Designing a minibinder for a YbaB/EbfC family protein

The target is a YbaB/EbfC DNA-binding family protein from Micromonosporaceae.

Target sequence: MPLDPEDFLVDWERKVEQQTAMTTELSRRMQDTRAAAESRGGEVVVTVDQSGGLAALTLTDRALRLSPGELAELILETSRRAQARLAERMTELVTGIYGPGSDTANFIGGAYAEQFPPPPEDDETEERRR

Starting binder sequence: SPEKERLIKEIMELYVGIYGGEDKEKQAEIVRILKGVKSIEGLKREVKALKAKKKEVDKLRKYLQ

Predicted starting complex, target first:
């Protein structure tokens, strides 16, 4: 360990600047990250931004045959699936920058997965997988 | 000097804002080292670097809320 306070300070400044640049790059790539999901019948496509907010919505003619309440529920369900896919993409992004198993990748990926959990699977889906 | 003491105080406030306040032994070690620094300009450069880092860390924390 260096005993010279001036050398410590110079090294620390350099490390802080390097860490700042990495954090800036991570933030930029997160800002550009999107995720999308399609409803099971193909009625709607929902795209979410890096915060999980609605960035785009596509409605088909089939979607417009649903009642307003049914359409609203389908959009919300599809949005949650898009958000779960966002969490997957964020984990891939952070792991790609910091490597698998890093504390940073585990923390950020875990935070997104907790906020945007995968939707539950139904019994028919599980049976078909068998 | 009073200016040096203010700069060290600001550095440690930024440090806690970035890394958290749990490791008191590490904080005390850093303070001891900083008290040995003669360059006021070096301390000012460190404040500037830490402010920039804290800004980027705070921005990233908002994505996680």
């Amino acid at each position: 360990m260096p005993l010279d306070p001036e050398d410590f300070l110079v090294d620390w400044e350099r490390k802080v600047e390097q860490q700042t640049a990495m954090t800036t790059e991570l933030s930029r790539r997160m800002q550009d990250t999107r995720a999308a999901a399609e409803s099971r019948g193909g009625e709607v496509v929902v795209t979410v931004d890096q915060s999980g907010g609605l960035a785009a919505l596509t409605l088909t003619d089939r979607a417009l045959r649903l009642s307003p309440g049914e359409l609203a529920e389908l959009i919300l369900e599809t949005s949650r699936r898009a958000q779960a896919r966002l969490a997957e993409r964020m984990t891939e992004l952070v792991t790609g920058i910091y490597g698998p198993g890093s504390d940073t990748a585990n923390f950020i990926g875990g935070a997104y997965a907790e906020q945007f959990p995968p939707p539950p699977e139904d019994d028919e889906t599980e049976e078909r997988r068998r | 000097s009073p200016e040096k003491e203010r700069l060290i105080k600001e550095i440690m406030e930024l440090y806690v804002g970035i890394y958290g306040g749990e490791d008191k032994e590490k904080q005390a070690e850093i303070v001891r080292i900083l008290k040995g620094v003669k360059s006021i300009e070096g301390l000012k450069r460190e404040v500037k670097a830490l402010k920039a880092k804290k800004k980027e860390v705070d921005k990233l924390r908002k994505y996680l809320q």

All structures and effects described here are computed by prediction rather than measured, so real binding may differ.

The first round makes the substitution E46F in the binder's third helix, and it is predicted to be neutral. The glutamate lies against target L9, W12 and E13 and hydrogen-bonds to the backbone of E13. Phenylalanine touches the same residues and adds V16, but cannot form the bond. Binder I11 and L50 also lose contact with target W12, and binder A49 with target V16, so gains and losses may cancel. The starting design remains the reference.

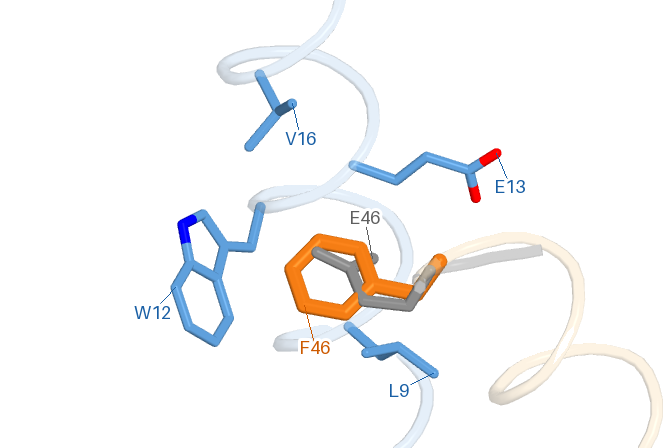
E46F beside target L9, W12, E13 and V16, with the old side chain in gray, the new one in orange and target residues in blue. Here and below, any dashes link polar atoms that lie close in one sampled model; the text goes by what most predictions agree on, which may be fewer bonds.

Next, I11M/L50V is predicted to impair binding severely. In the reference, I11 on the first helix and L50 on the third both meet target W12, and L50 also touches V16. The variant has no reliable bound arrangement. A more flexible methionine and a shorter valine may fit poorly around the tryptophan, but their effects cannot be separated.

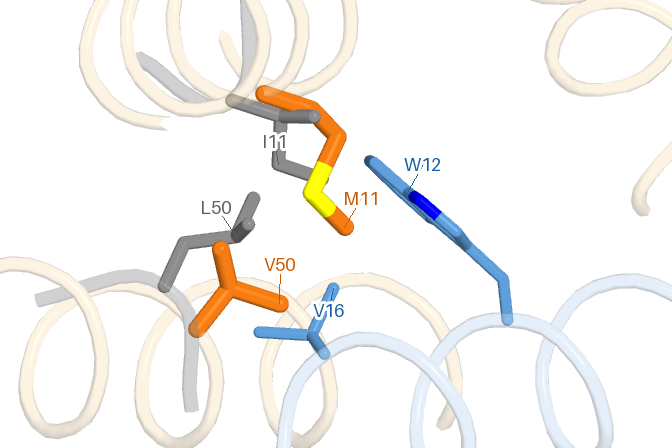
I11M/L50V with target W12 and V16.

Y15I, in the first helix, also brings a large predicted loss. The tyrosine rests against target W12, whereas with isoleucine the binder cannot be placed with confidence. Isoleucine is hydrophobic too, so greasiness alone does not seem to be enough here, but the contacts do not reveal what goes wrong.

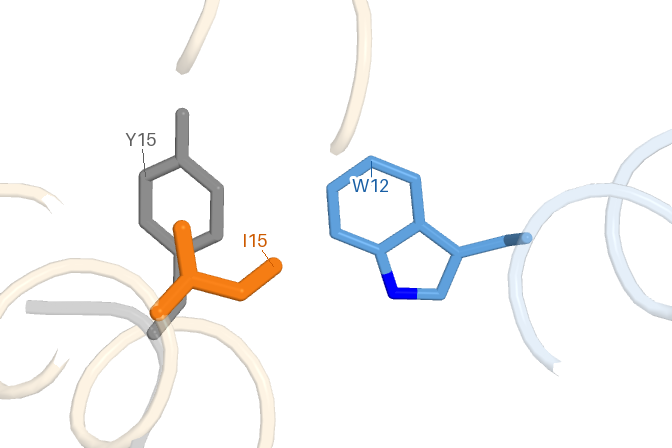
Y15I with target W12.

A49D, in the third helix, is predicted to be strongly deleterious. The small alanine sits against target V16, and no dependable complex emerges once it is replaced. Aspartate would put a negative charge against a nonpolar side chain and near target E13 and E17, so both the cost of shedding water and repulsion may contribute.

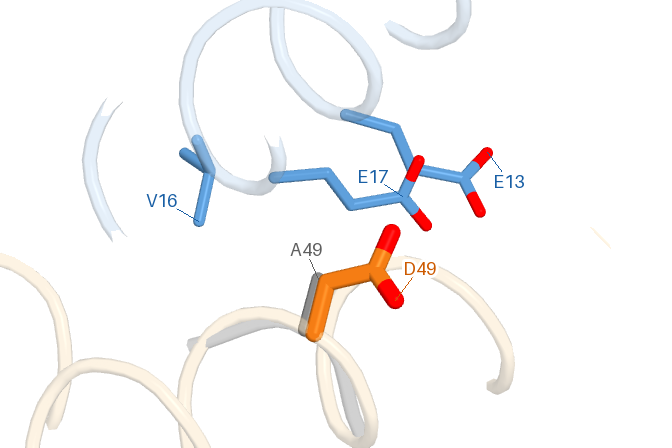
A49D laid onto the earlier design's pose, with target E13, V16 and E17.

The substitution I11S is expected to reduce affinity sharply. Isoleucine offers a nonpolar surface to target W12, while the small, polar serine leaves the binding mode unresolved. Because E46F loses this same contact at no net cost, I11 may also matter for holding the binder's own helices together.

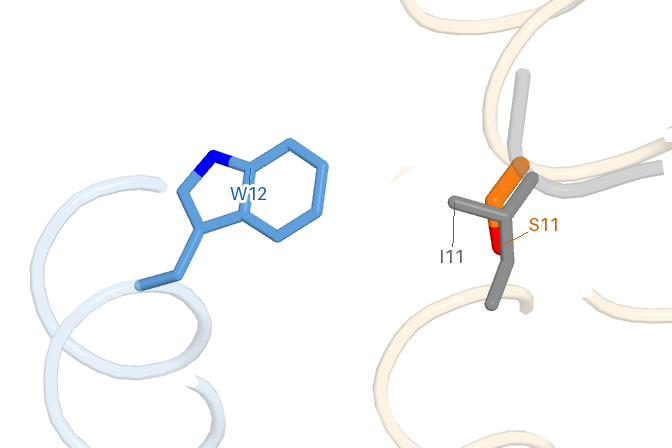
I11S with target W12.

Back at position 46, E46Q is predicted to improve binding. Glutamine keeps the contacts with target L9, W12 and E13, along with the hydrogen bond to the E13 backbone. The likely benefit is the removal of a negative charge beside the acidic E13. Phenylalanine also removes the charge but forfeits the bond, which may be why it only breaks even. The E46Q design becomes the reference.

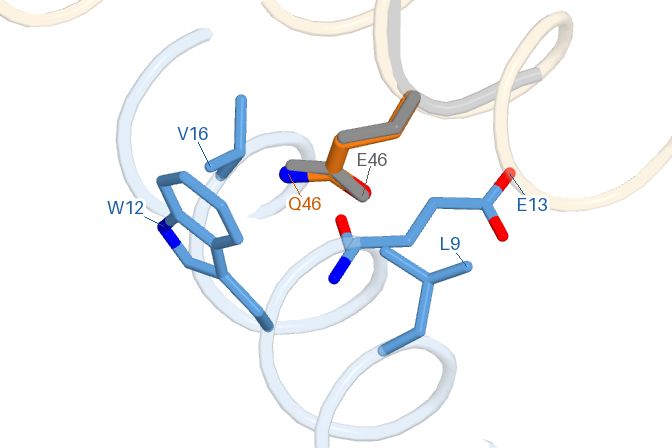
E46Q with target L9, W12, E13 and V16.

K59L, further along the third helix, is predicted to be damaging. The lysine only grazes target S27, and leucine makes no consistent contact with the target, although binder E29 now reaches target M1. These small changes do not explain the loss. A largely exposed position may simply suit a charged side chain better.

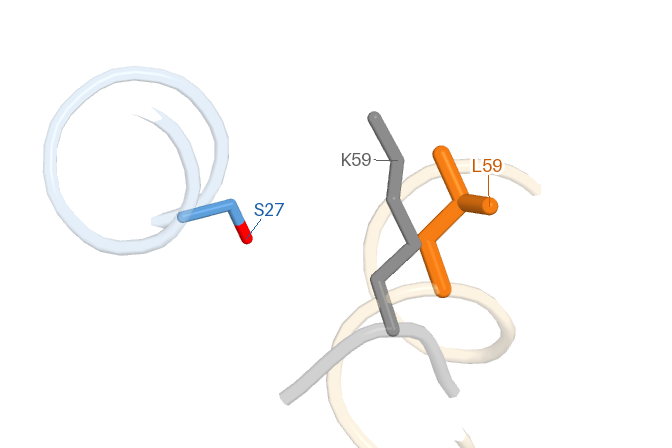
K59L with target S27.

Y15T is predicted to be tolerated, and the reference is unchanged. Threonine hardly reaches target W12, but binder L34 now meets the tryptophan and may compensate. An aromatic ring at position 15 therefore appears dispensable in this background. Why isoleucine, of similar shape, fares so much worse is unclear, though it was tried before E46Q was present.

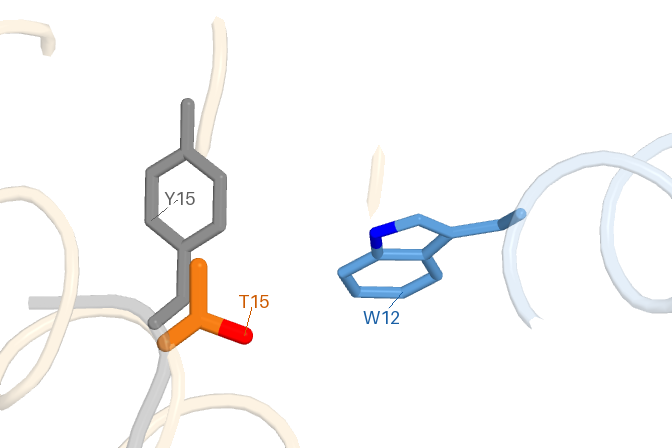
Y15T with target W12.

With E56Q, in the third helix, affinity is expected to stay about the same. Glutamine still lies against target T23 and T24 but lacks the glutamate's hydrogen bond to T24. Neither that bond nor the charge seems to count for much, and the reference keeps E56.

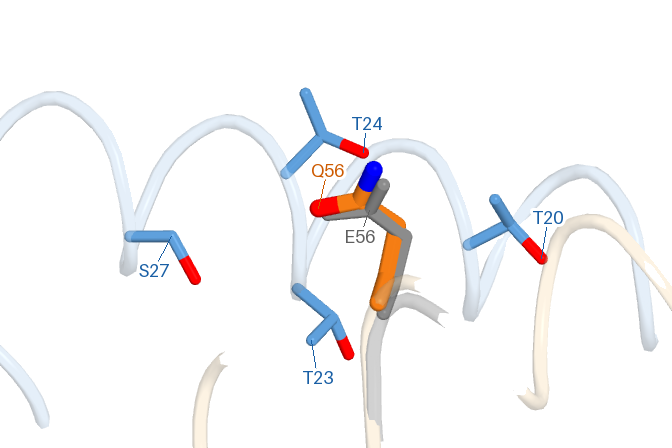
E56Q with target T20, T23, T24 and S27.

L60P produces a large predicted loss. The leucine nestles among target T23, L26 and M30, and the proline variant has no credible bound structure. Proline lacks the backbone NH that a helix needs, so it probably distorts the third helix as well as removing a well-placed hydrophobic side chain.

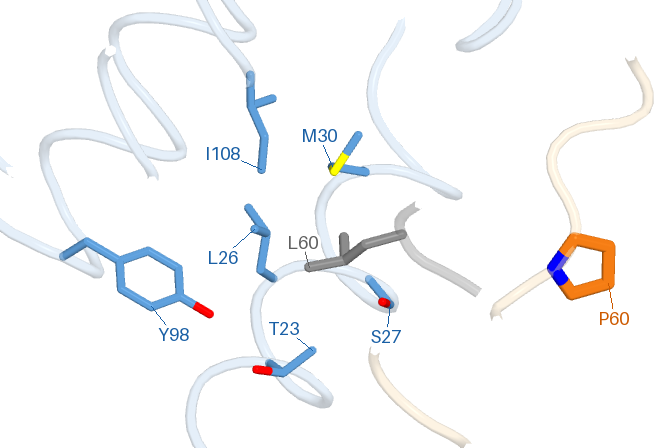
L60P laid onto the earlier design's pose, with target T23, L26, M30 and I108 among the residues drawn.

The pair V37N/E56Y is predicted to be highly damaging. V37, in a binder loop, covers target P5 and L9, while E56 meets T23 and T24. The variant cannot be positioned reliably. Asparagine may be too polar for the first site, or tyrosine too bulky for the second, and this round cannot tell which.

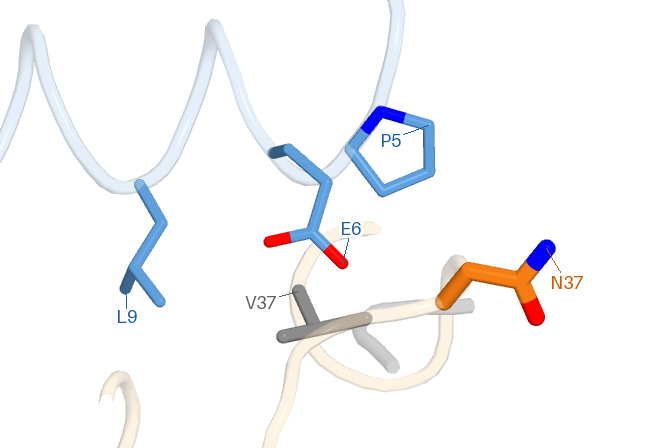
V37N laid onto the earlier design's pose, with target P5, E6 and L9.

I33L/L60H is likewise expected to reduce affinity greatly. In the second helix, L33 keeps the isoleucine's contact with target F8 but loses P5, while binder I30 gains F8. H60 retains target T23 and L26, adds I108 and hydrogen-bonds to S27, but gives up M30. The new bond may be poor compensation for a polar ring in a mostly nonpolar patch, although either substitution could be responsible.

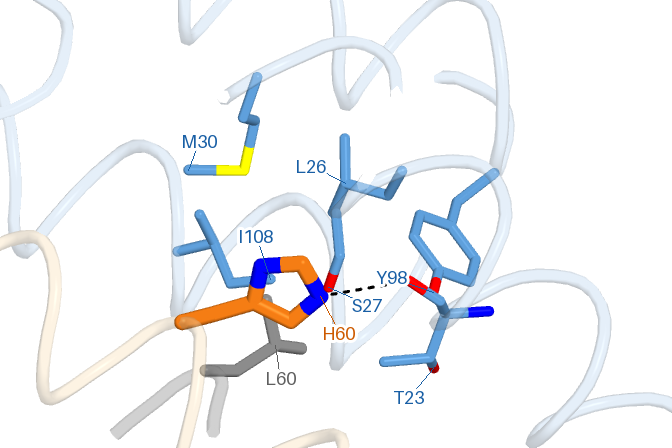
L60H with target T23, L26, S27, M30 and I108 among the residues drawn.

K53Y/Y63L, both in the third helix, is predicted to be beneficial. Y53 keeps the lysine's contacts with target V16 and Q19 and extends to T20, although the hydrogen bonds to Q19 from binder K53 and Y19 both disappear. L63 stays against target S27 and M30, adds Q31, and exchanges the tyrosine's packing against Q50 for a backbone hydrogen bond to it. A closer fit plausibly outweighs the lost bonds, but neither substitution can be credited alone. This design, which also carries E46Q, becomes the reference.

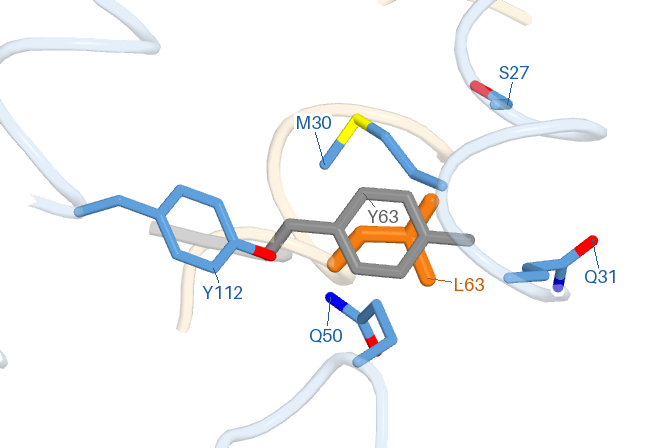
Y63L with target S27, M30, Q31, Q50 and Y112.

Q46Y/L64F is predicted to impair binding. Y46 still touches target L9, W12 and E13 but loses the bond to the E13 backbone. Target W12 gains binder I33 and L34 as partners while losing I11, Y15 and L50, a rearrangement partly resembling that with E46F. Near the binder's C-terminus, F64 keeps target I108 and Y112 but trades F107 for A111. Either ring may disturb the fit.

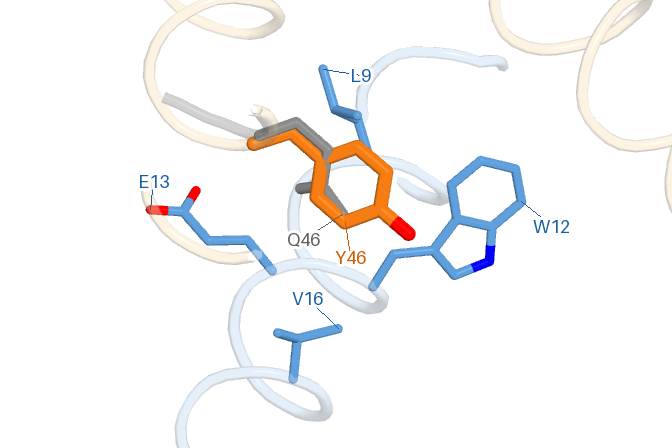
Q46Y with target L9, W12, E13 and V16.

Y15M/Y53H is predicted to be neutral, leaving the reference in place. Methionine maintains the contact with target W12, which binder L34 also joins. Histidine covers target V16, Q19 and T20 as tyrosine does and adds a hydrogen bond to T20, which binder E56 now touches too. Both positions appear to allow some variety, unless opposing effects cancel.

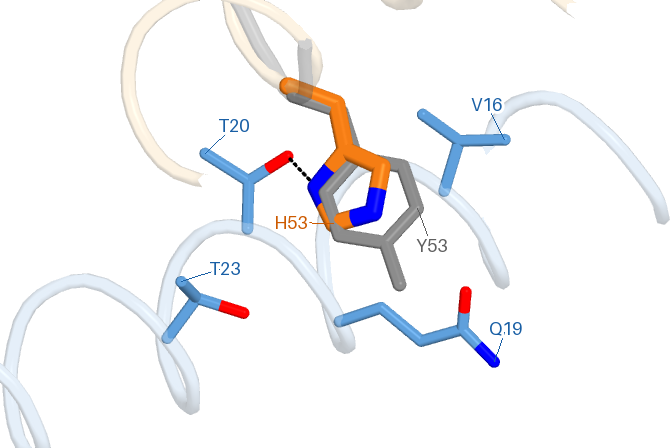
Y53H with target V16, Q19, T20 and T23.

K26R, in the second helix, gives no clear predicted gain or loss and is not carried forward. Lysine has no stable contact with the target, and arginine merely brushes target F8. Little change is unsurprising when the charge is conserved at the edge of an interface.

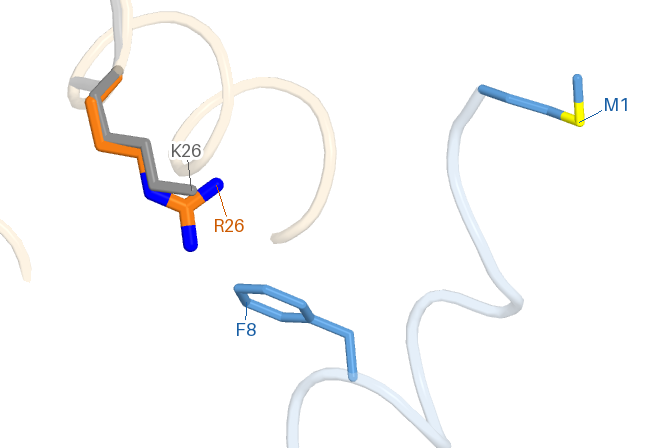
K26R with target M1 and F8.

The best design overall is E46Q/K53Y/Y63L, which has a confidently modelled interface and shows a large predicted gain over the start.

Final binder sequence: SPEKERLIKEIMELYVGIYGGEDKEKQAEIVRILKGVKSIEGLKRQVKALKAYKKEVDKLRKLLQ

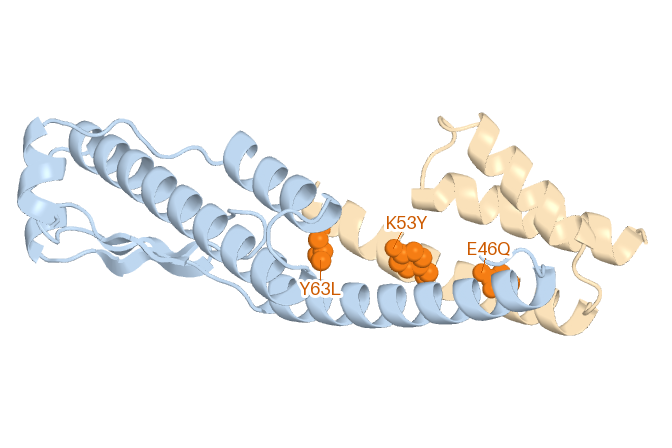
The whole final complex, with the target in pale blue, the binder in pale orange and the side chains that differ from the start as orange spheres.

For this target, the predictions favor nonpolar packing along its N-terminal helix. Target W12 is central, surrounded by binder I11, Y15, I30, Q46 and L50. Position 11 appears to need a substantial hydrophobic side chain, while position 15 accepts threonine, or methionine alongside Y53H. Binder I33 and V37 cover target P5, F8 and L9, the backbone of binder K38 and S39 bonds to target E6, and binder R45 forms a salt bridge with target E13.

Along the binder's third helix, the predictions favor an uncharged, hydrogen-bonding glutamine at 46, a small alanine at 49, and a ring at 53 together with leucine at 63. Position 56 takes glutamate or glutamine, and 59 does better as lysine than leucine. Leucines at 60 and 64 supply the nonpolar surface against target L26, M30, F107, I108 and Y112. The changes to avoid are acidic side chains near target E13 and V16, serine at 11, isoleucine at 15 and proline within the helix. Added bulk or an extra hydrogen bond does not by itself ensure a predicted gain.